Side-chain swaps in a nanobody against a RimK-like domain

An exposed β-strand beside a helix poses two chemical problems for a binder: polar backbone groups need hydrogen-bond partners once water is displaced, and the greasy side chains around them need a close-fitting cover. The site studied here belongs to a RimK-like ATPgrasp N-terminal domain-containing protein from a Candidatus Bathyarchaeota archaeon. All structures and binding effects below were computed, and none was measured.

Target sequence: MNYKYAVCAQPLIGHIATYKAFFGKCDSNDEKVNEISKKVYETFKIPICKLHMQHVDGETYLCGLQHLTLEEISPSDISAISSHISAILGRGEFN

Starting nanobody: DVQLVESGGGLVQPGGSLRLSCAASESSLIFFVMAWYRQGPGEQRELVAVIFIFGDTRYADSVKGRFTISRDNAKNMVYLLMSNLRPEDTAVYYCNRGGGEPWGQGTQVTVSS

Structure prediction before any mutation:
């Protein structure tokens, strides 16, 4: 899928944060961020992307999706992706 | 390249209603936050309403309860239903999918008192 850059509208209140998402997971402790990341993967089937989210009055909203460039993917990201895939395969083997 | 075309503006009396439309000519809008902005005479452009990718909405305080933003992803359209219009709502209204993008011509709304 080819995207143009997705840029969030400037919100009335709050700020915009950016997260790298891999198979519906972000490197974040925020439950709402991870729930949205999972919904993106389930809805759009995009396994690797950058997500732009706005935090307003205790709520979190998805504002944009963007591809990740190779330069944006770090060795720790690769390790996290590998660990996630291994956990899924291991879970399926033990069911 | 996406091109956004605003329409539905016009002259209306105070207390009246209008529905603005925003059409995209190219790719699907489903991946984008969509927003309406307005710019009144001698004023800076201000955010009016936002609809997020999964459908949640937010409004400027000045229009809460009177304006409703909605989207129809199948038709690739965004709407702004404006009710109980006031003279201060007079402005050019713009649809946009991100800050910093080129702006369209907009659609003029004039509420005469």

Numbering runs sequentially along each chain, not by an antibody scheme. In the starting model, binder I53 in the CDR2 loop made a backbone hydrogen bond with target strand residue L62. Its neighbour F52 lay on target Q54, Y61 and C63, while binder F54 reached the helix. Binder R58 formed a salt bridge with target D57. This nanobody was the first working design, the best so far, from which each candidate was made and against which it was judged.

Candidate 1 combined I30L in CDR1 with F52I in CDR2 and was predicted to bind far worse. Binder I30 had only grazed target F44, whereas F52 had covered target Q54, Y61 and C63. No reliable pose emerged. Losing the flat ring was a plausible cause, though the swaps were not separated.

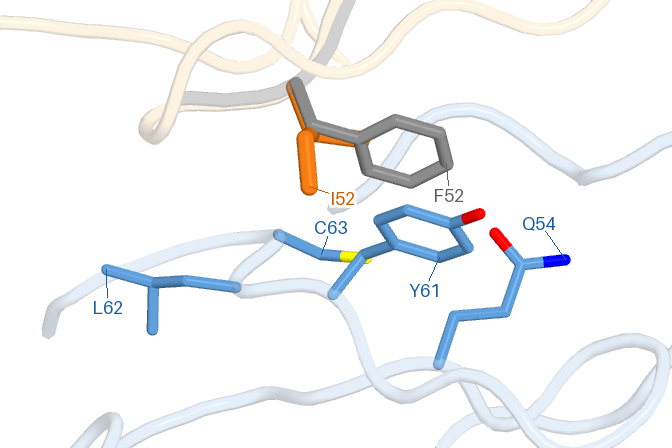
F52I laid onto the earlier pose, with the old side chain gray, the new one orange, and target Q54, Y61, L62 and C63 blue. Each close-up shows one of several predicted models, with close polar atoms joined by dashes; some don't hold up in repeat predictions, and the text doesn't count them.

With F31I in CDR1 and F54D in CDR2, candidate 2's predicted affinity fell steeply. Binder F31 had rested on target Y3, F44 and L65, and F54 on target K39, V40, T43, F44 and L62. The variant could not be placed with confidence. Burying a carboxylate on that largely nonpolar surface would be costly, but either swap could have contributed.

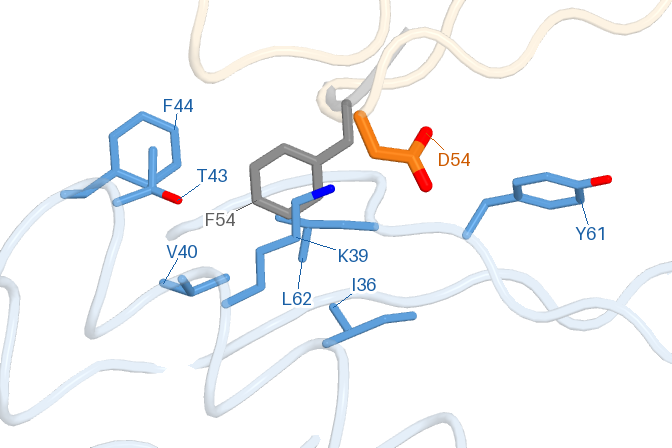
F54D laid onto the earlier pose, near target K39, V40, T43, F44 and L62.

For candidate 3, the modelled consequence of F32Y and V33A in CDR1 was a gain in binding. Binder residue 32 moved its contact from target A6 to V7. A33 still touched target C63 and added a backbone hydrogen bond to it, while binder F31 gained another with target L65. The smaller alanine may have let the loop approach the strand, although the credit belonged to the pair. Both swaps entered the working design.

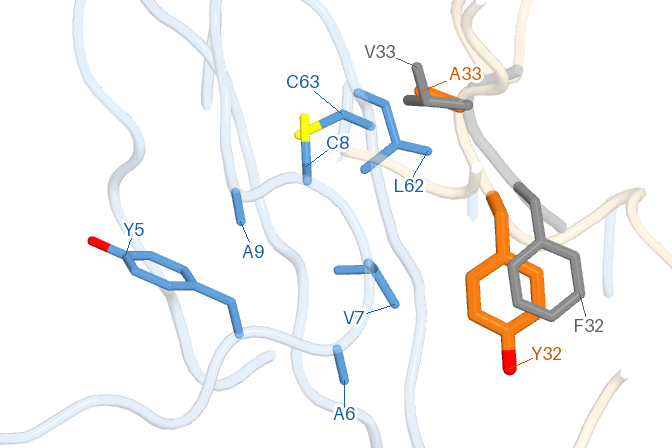
V33A and F32Y with target A6, V7, L62 and C63.

F52M and D56S, the CDR2 swaps of candidate 4, appeared to impair predicted binding severely. Binder F52 had spanned target Q54, Y61, L62 and C63, with D56 also leaning on target Y61. No dependable pose remained. A flexible methionine and a short serine perhaps gave that tyrosine too little support.

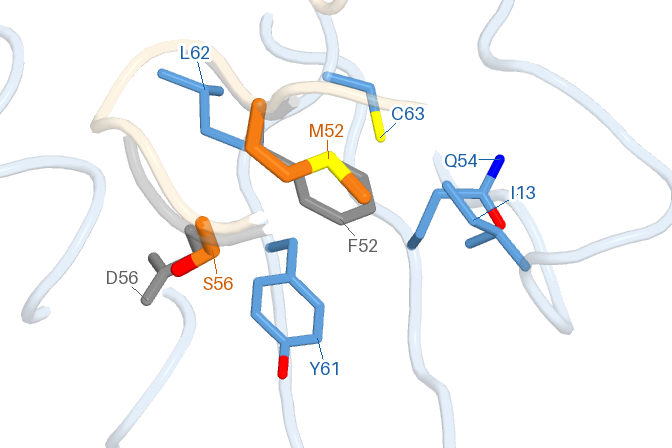
F52M and D56S with target Q54, Y61, L62 and C63.

Candidate 5 carried F52T alone and was predicted to bind far worse. The ring's contacts with target Q54, Y61, L62 and C63 gave way to an uncertain pose. A change here was therefore enough to unsettle the complex, probably because a small, branched threonine cannot cover the same surface.

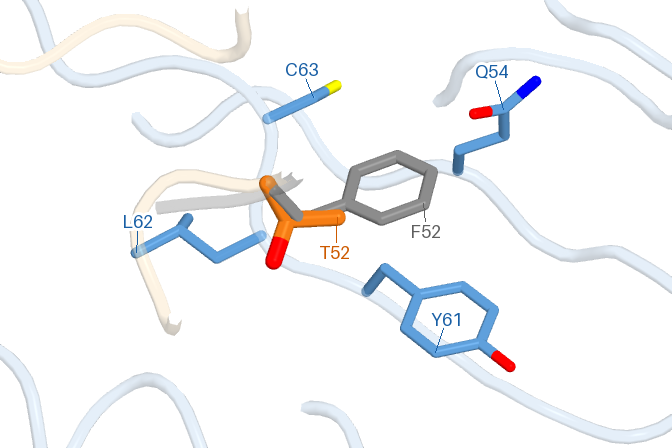
F52T laid onto the earlier pose, near target Q54, Y61, L62 and C63.

With I53V in CDR2, candidate 6's predicted affinity rose. Valine kept the backbone hydrogen bond to target L62 and the packing against F44, L62 and C63, giving up only target G64. Being one carbon smaller, it may have fitted more easily, but the contacts did not establish why. V53 was carried forward.

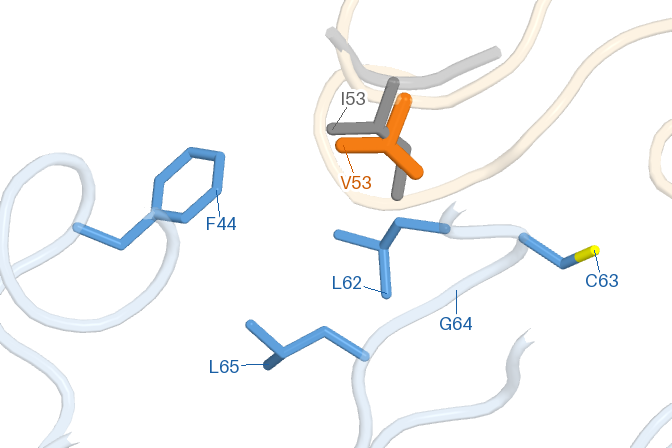
I53V with target F44, L62, C63 and G64.

In candidate 7, I30R and F54H brought a large computed loss in binding. Binder I30 had been marginal against target F44, while F54 had sat on the helix and target L62. No convincing pose was found. Histidine keeps a ring but is smaller and more polar, which might suit this patch poorly; this pair alone could not assign the blame.

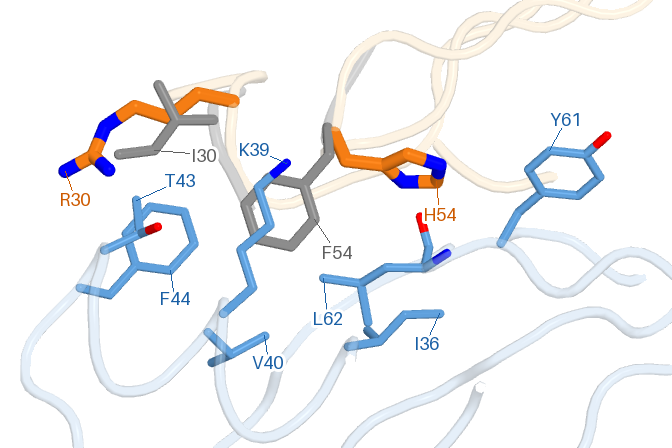
F54H and I30R laid onto the earlier pose, near target K39, V40, T43 and F44.

V50A and F52S in CDR2, candidate 8, appeared to weaken modelled binding greatly. Binder residue 50 lost its faint touch on target L12, and S52 met target Y5 instead of the ring's former partners. The nanobody shifted, bringing its I30 onto target I46 and H67 but breaking the bond from binder V53 to target L62. The new contacts evidently did not compensate.

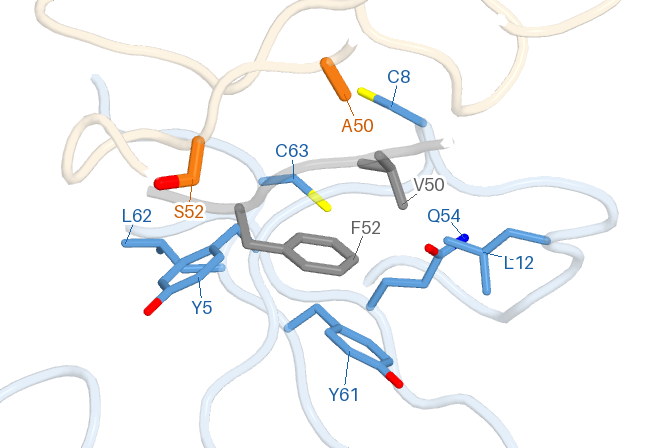
F52S and V50A with target Y5, L12, Q54 and Y61.

Candidate 9, I30R alone, was predicted to bind about as well as the working design. Arginine, like isoleucine, merely brushed target F44, and it was not kept. Its neutrality pointed to F54H as the likely source of the loss in candidate 7.

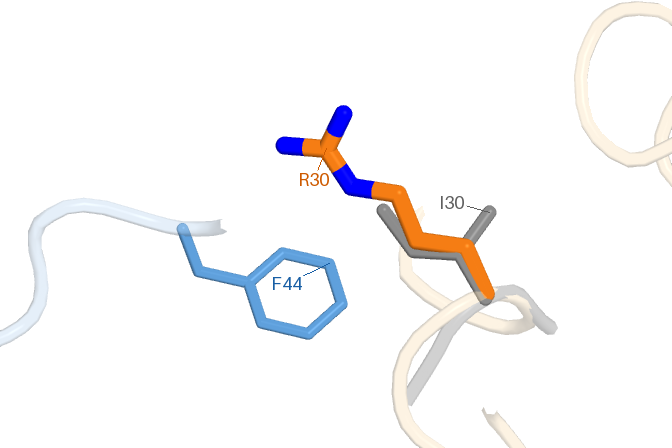
I30R with target F44.

With F52Y in CDR2 and G99L in CDR3, candidate 10's expected affinity increased. Tyrosine preserved the ring's packing and added a hydrogen bond to target Q54, whose amide suits a hydroxyl partner. Where glycine had hardly reached target C8, L99 lay against target H52. Binder framework residue L47 also gained contact with target I13. Either swap could have helped, and both joined the working design.

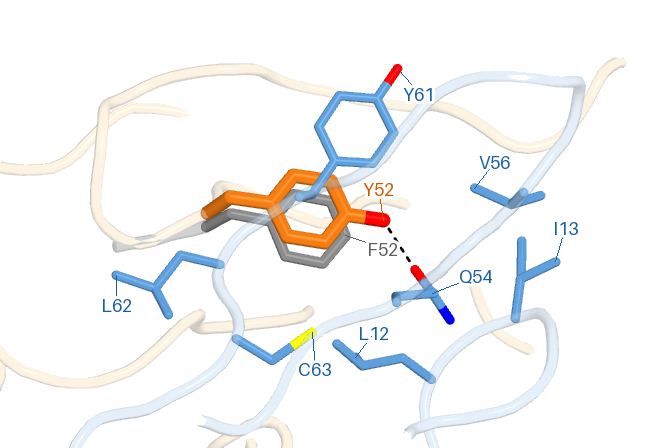
F52Y with target I13, Q54, Y61, L62 and C63.

For candidate 11, E101V in CDR3 made essentially no difference to predicted binding. The glutamate had no stable partner, and valine only skimmed target Y5, while binder Y52 lost its packing on target Q54. The position seemed too peripheral to reward a hydrophobic group, so E101 stayed.

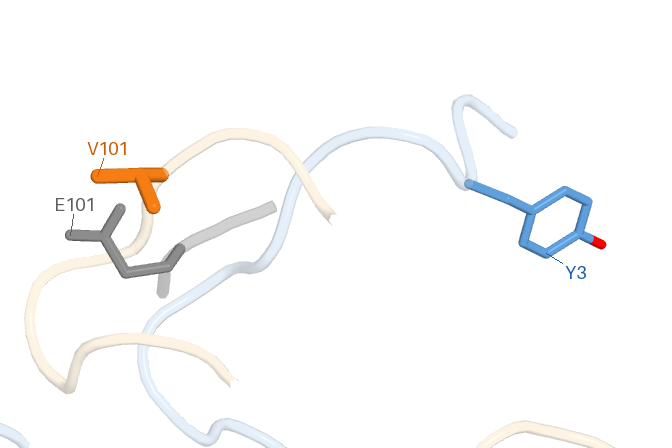
E101V with target Y3.

E101R and P102N in CDR3, candidate 12, appeared to leave computed binding about unchanged. Neither position held a lasting contact before or after. The pose nevertheless moved: binder Y52 left target L62 and C63, and V53 lost its backbone bond. Meanwhile binder R58 bonded to the backbone of target L12, and binder Y32 and L99 met target G64 and C63, respectively. These changes may have cancelled out. Neither swap was kept.

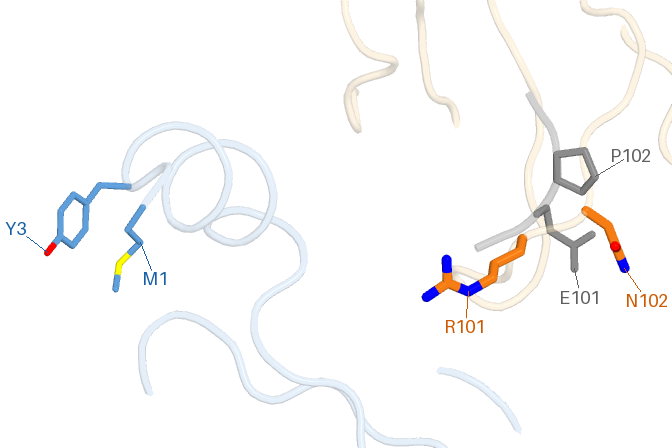
E101R and P102N with target M1 and Y3.

Candidate 13 paired F31L with Y52R and was predicted to bind far worse. Binder L31 retained target F44 and L65, including the backbone bond, but lost I46. Binder R52 held only target Y61, and in the shifted pose V53 lost its bond to target L62. The greater disruption around the flexible, charged arginine suggested it was the main cause, without proving it.

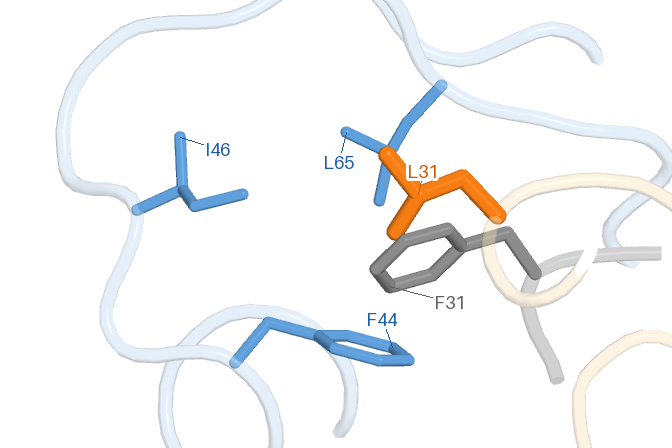
F31L with target F44, I46 and L65.

With Y32W and V53Q, candidate 14's predicted affinity decreased. Tryptophan settled against target H52, G64 and Q66, where tyrosine had made only glancing contacts. Glutamine hydrogen-bonded to the backbone of target C63 but gave up valine's contact with target F44 and its bond to L62. A longer, polar residue at binder position 53 may have cost more than the larger ring supplied.

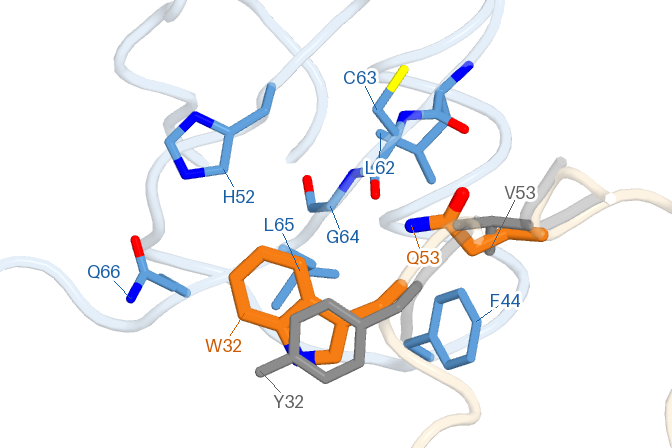
V53Q and Y32W with target F44, H52, L62, C63 and Q66.

The computed consequence of Y52N, candidate 15, was a large loss in binding. Asparagine kept none of tyrosine's contacts. The pose shifted, and binder V53 lost both its bond to target L62 and its packing on C63. Hydrogen-bonding ability without the ring's reach and area was apparently insufficient.

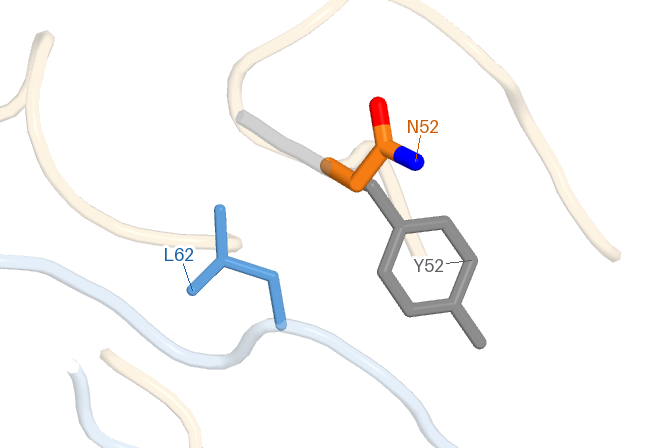
Y52N near target L62, with the old binder laid onto the new pose.

Y32E, candidate 16, appeared to have little effect on predicted binding. Tyrosine had lightly touched target C63 through Q66, and glutamate grazed C63 and G64. Elsewhere, binder V50 replaced L47 against target I13, and binder N96 met target L12. Position 32 thus seemed not to need a ring, though the working design retained Y32.

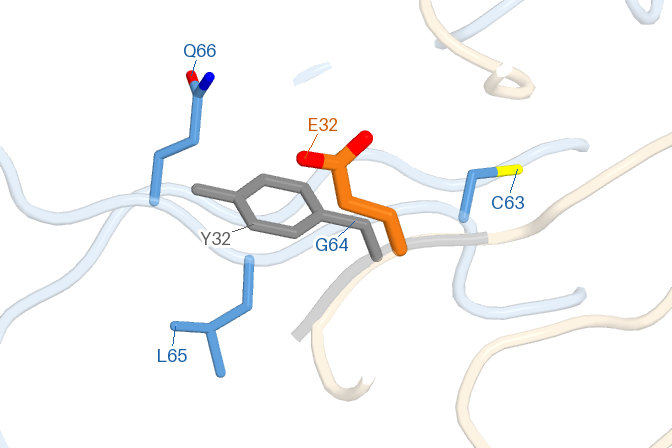
Y32E with target C63, G64, L65 and Q66.

Candidate 17, with L99Y and P102V, was predicted to bind much as before. Binder Y99 kept leucine's contact with target H52 and added I16, while position 102 remained without a steady partner. The extra contact brought no evident benefit, and neither swap was adopted.

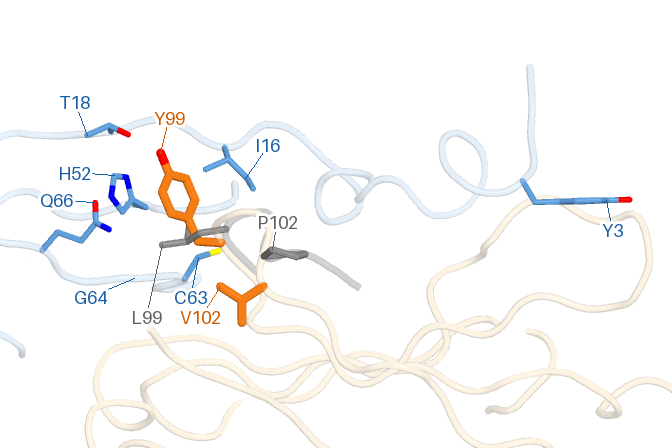
L99Y and P102V with target I16, H52 and C63.

With L99P and E101G, candidate 18's expected affinity stayed about level. Proline touched target I16 and C63 as well as H52, and glycine, like glutamate, found no regular partner. Position 99 seemed to accept several shapes of nonpolar surface. The working design was unchanged.

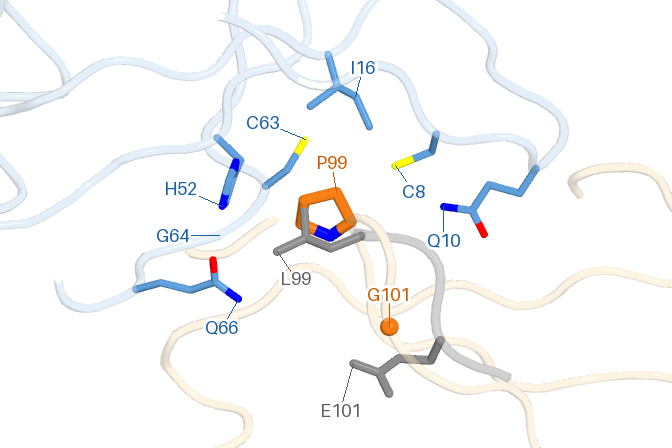
L99P and E101G with target I16, H52 and C63.

The best design overall was candidate 10, carrying F32Y, V33A, F52Y, I53V and G99L. It was predicted to bind far better than the starting nanobody, with a confidently modelled interface.

Final sequence: DVQLVESGGGLVQPGGSLRLSCAASESSLIFYAMAWYRQGPGEQRELVAVIYVFGDTRYADSVKGRFTISRDNAKNMVYLLMSNLRPEDTAVYYCNRGLGEPWGQGTQVTVSS

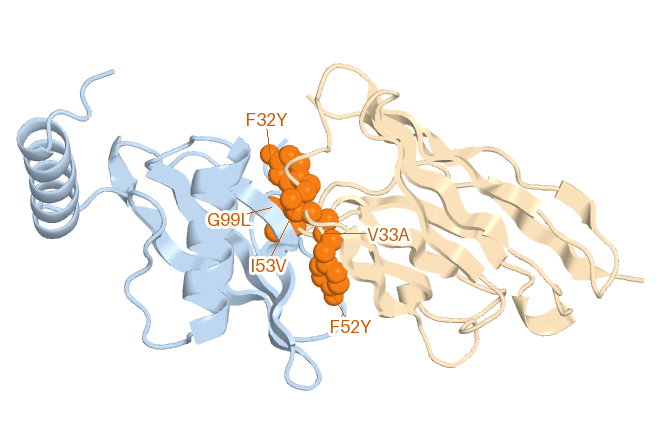
The whole final complex, with the target pale blue, the binder pale orange and the side chains that differ from the start as orange spheres.

The predictions favored an interface centred on binder positions 52 to 54. They called for an aromatic ring at 52 over target Y61 and C63, with tyrosine also able to bond to target Q54. At 53 they favored a compact hydrophobic residue, valine over isoleucine, and at 54 a phenylalanine against the helix. Binder F31 and a small A33 supplied backbone bonds to target L65 and C63. Around this core, binder D56 and R58 rested on target Y61, R58 paired with target D57, and a nonpolar surface at binder position 99 covered target H52.

Binder positions 30, 32, 101 and 102 tolerated varied chemistry, and extra contacts at the margins did not reliably improve predicted binding. The predictions argued most strongly against removing the ring at 52 and, on evidence from paired swaps, against polar or charged side chains at 54 and a long polar one at 53.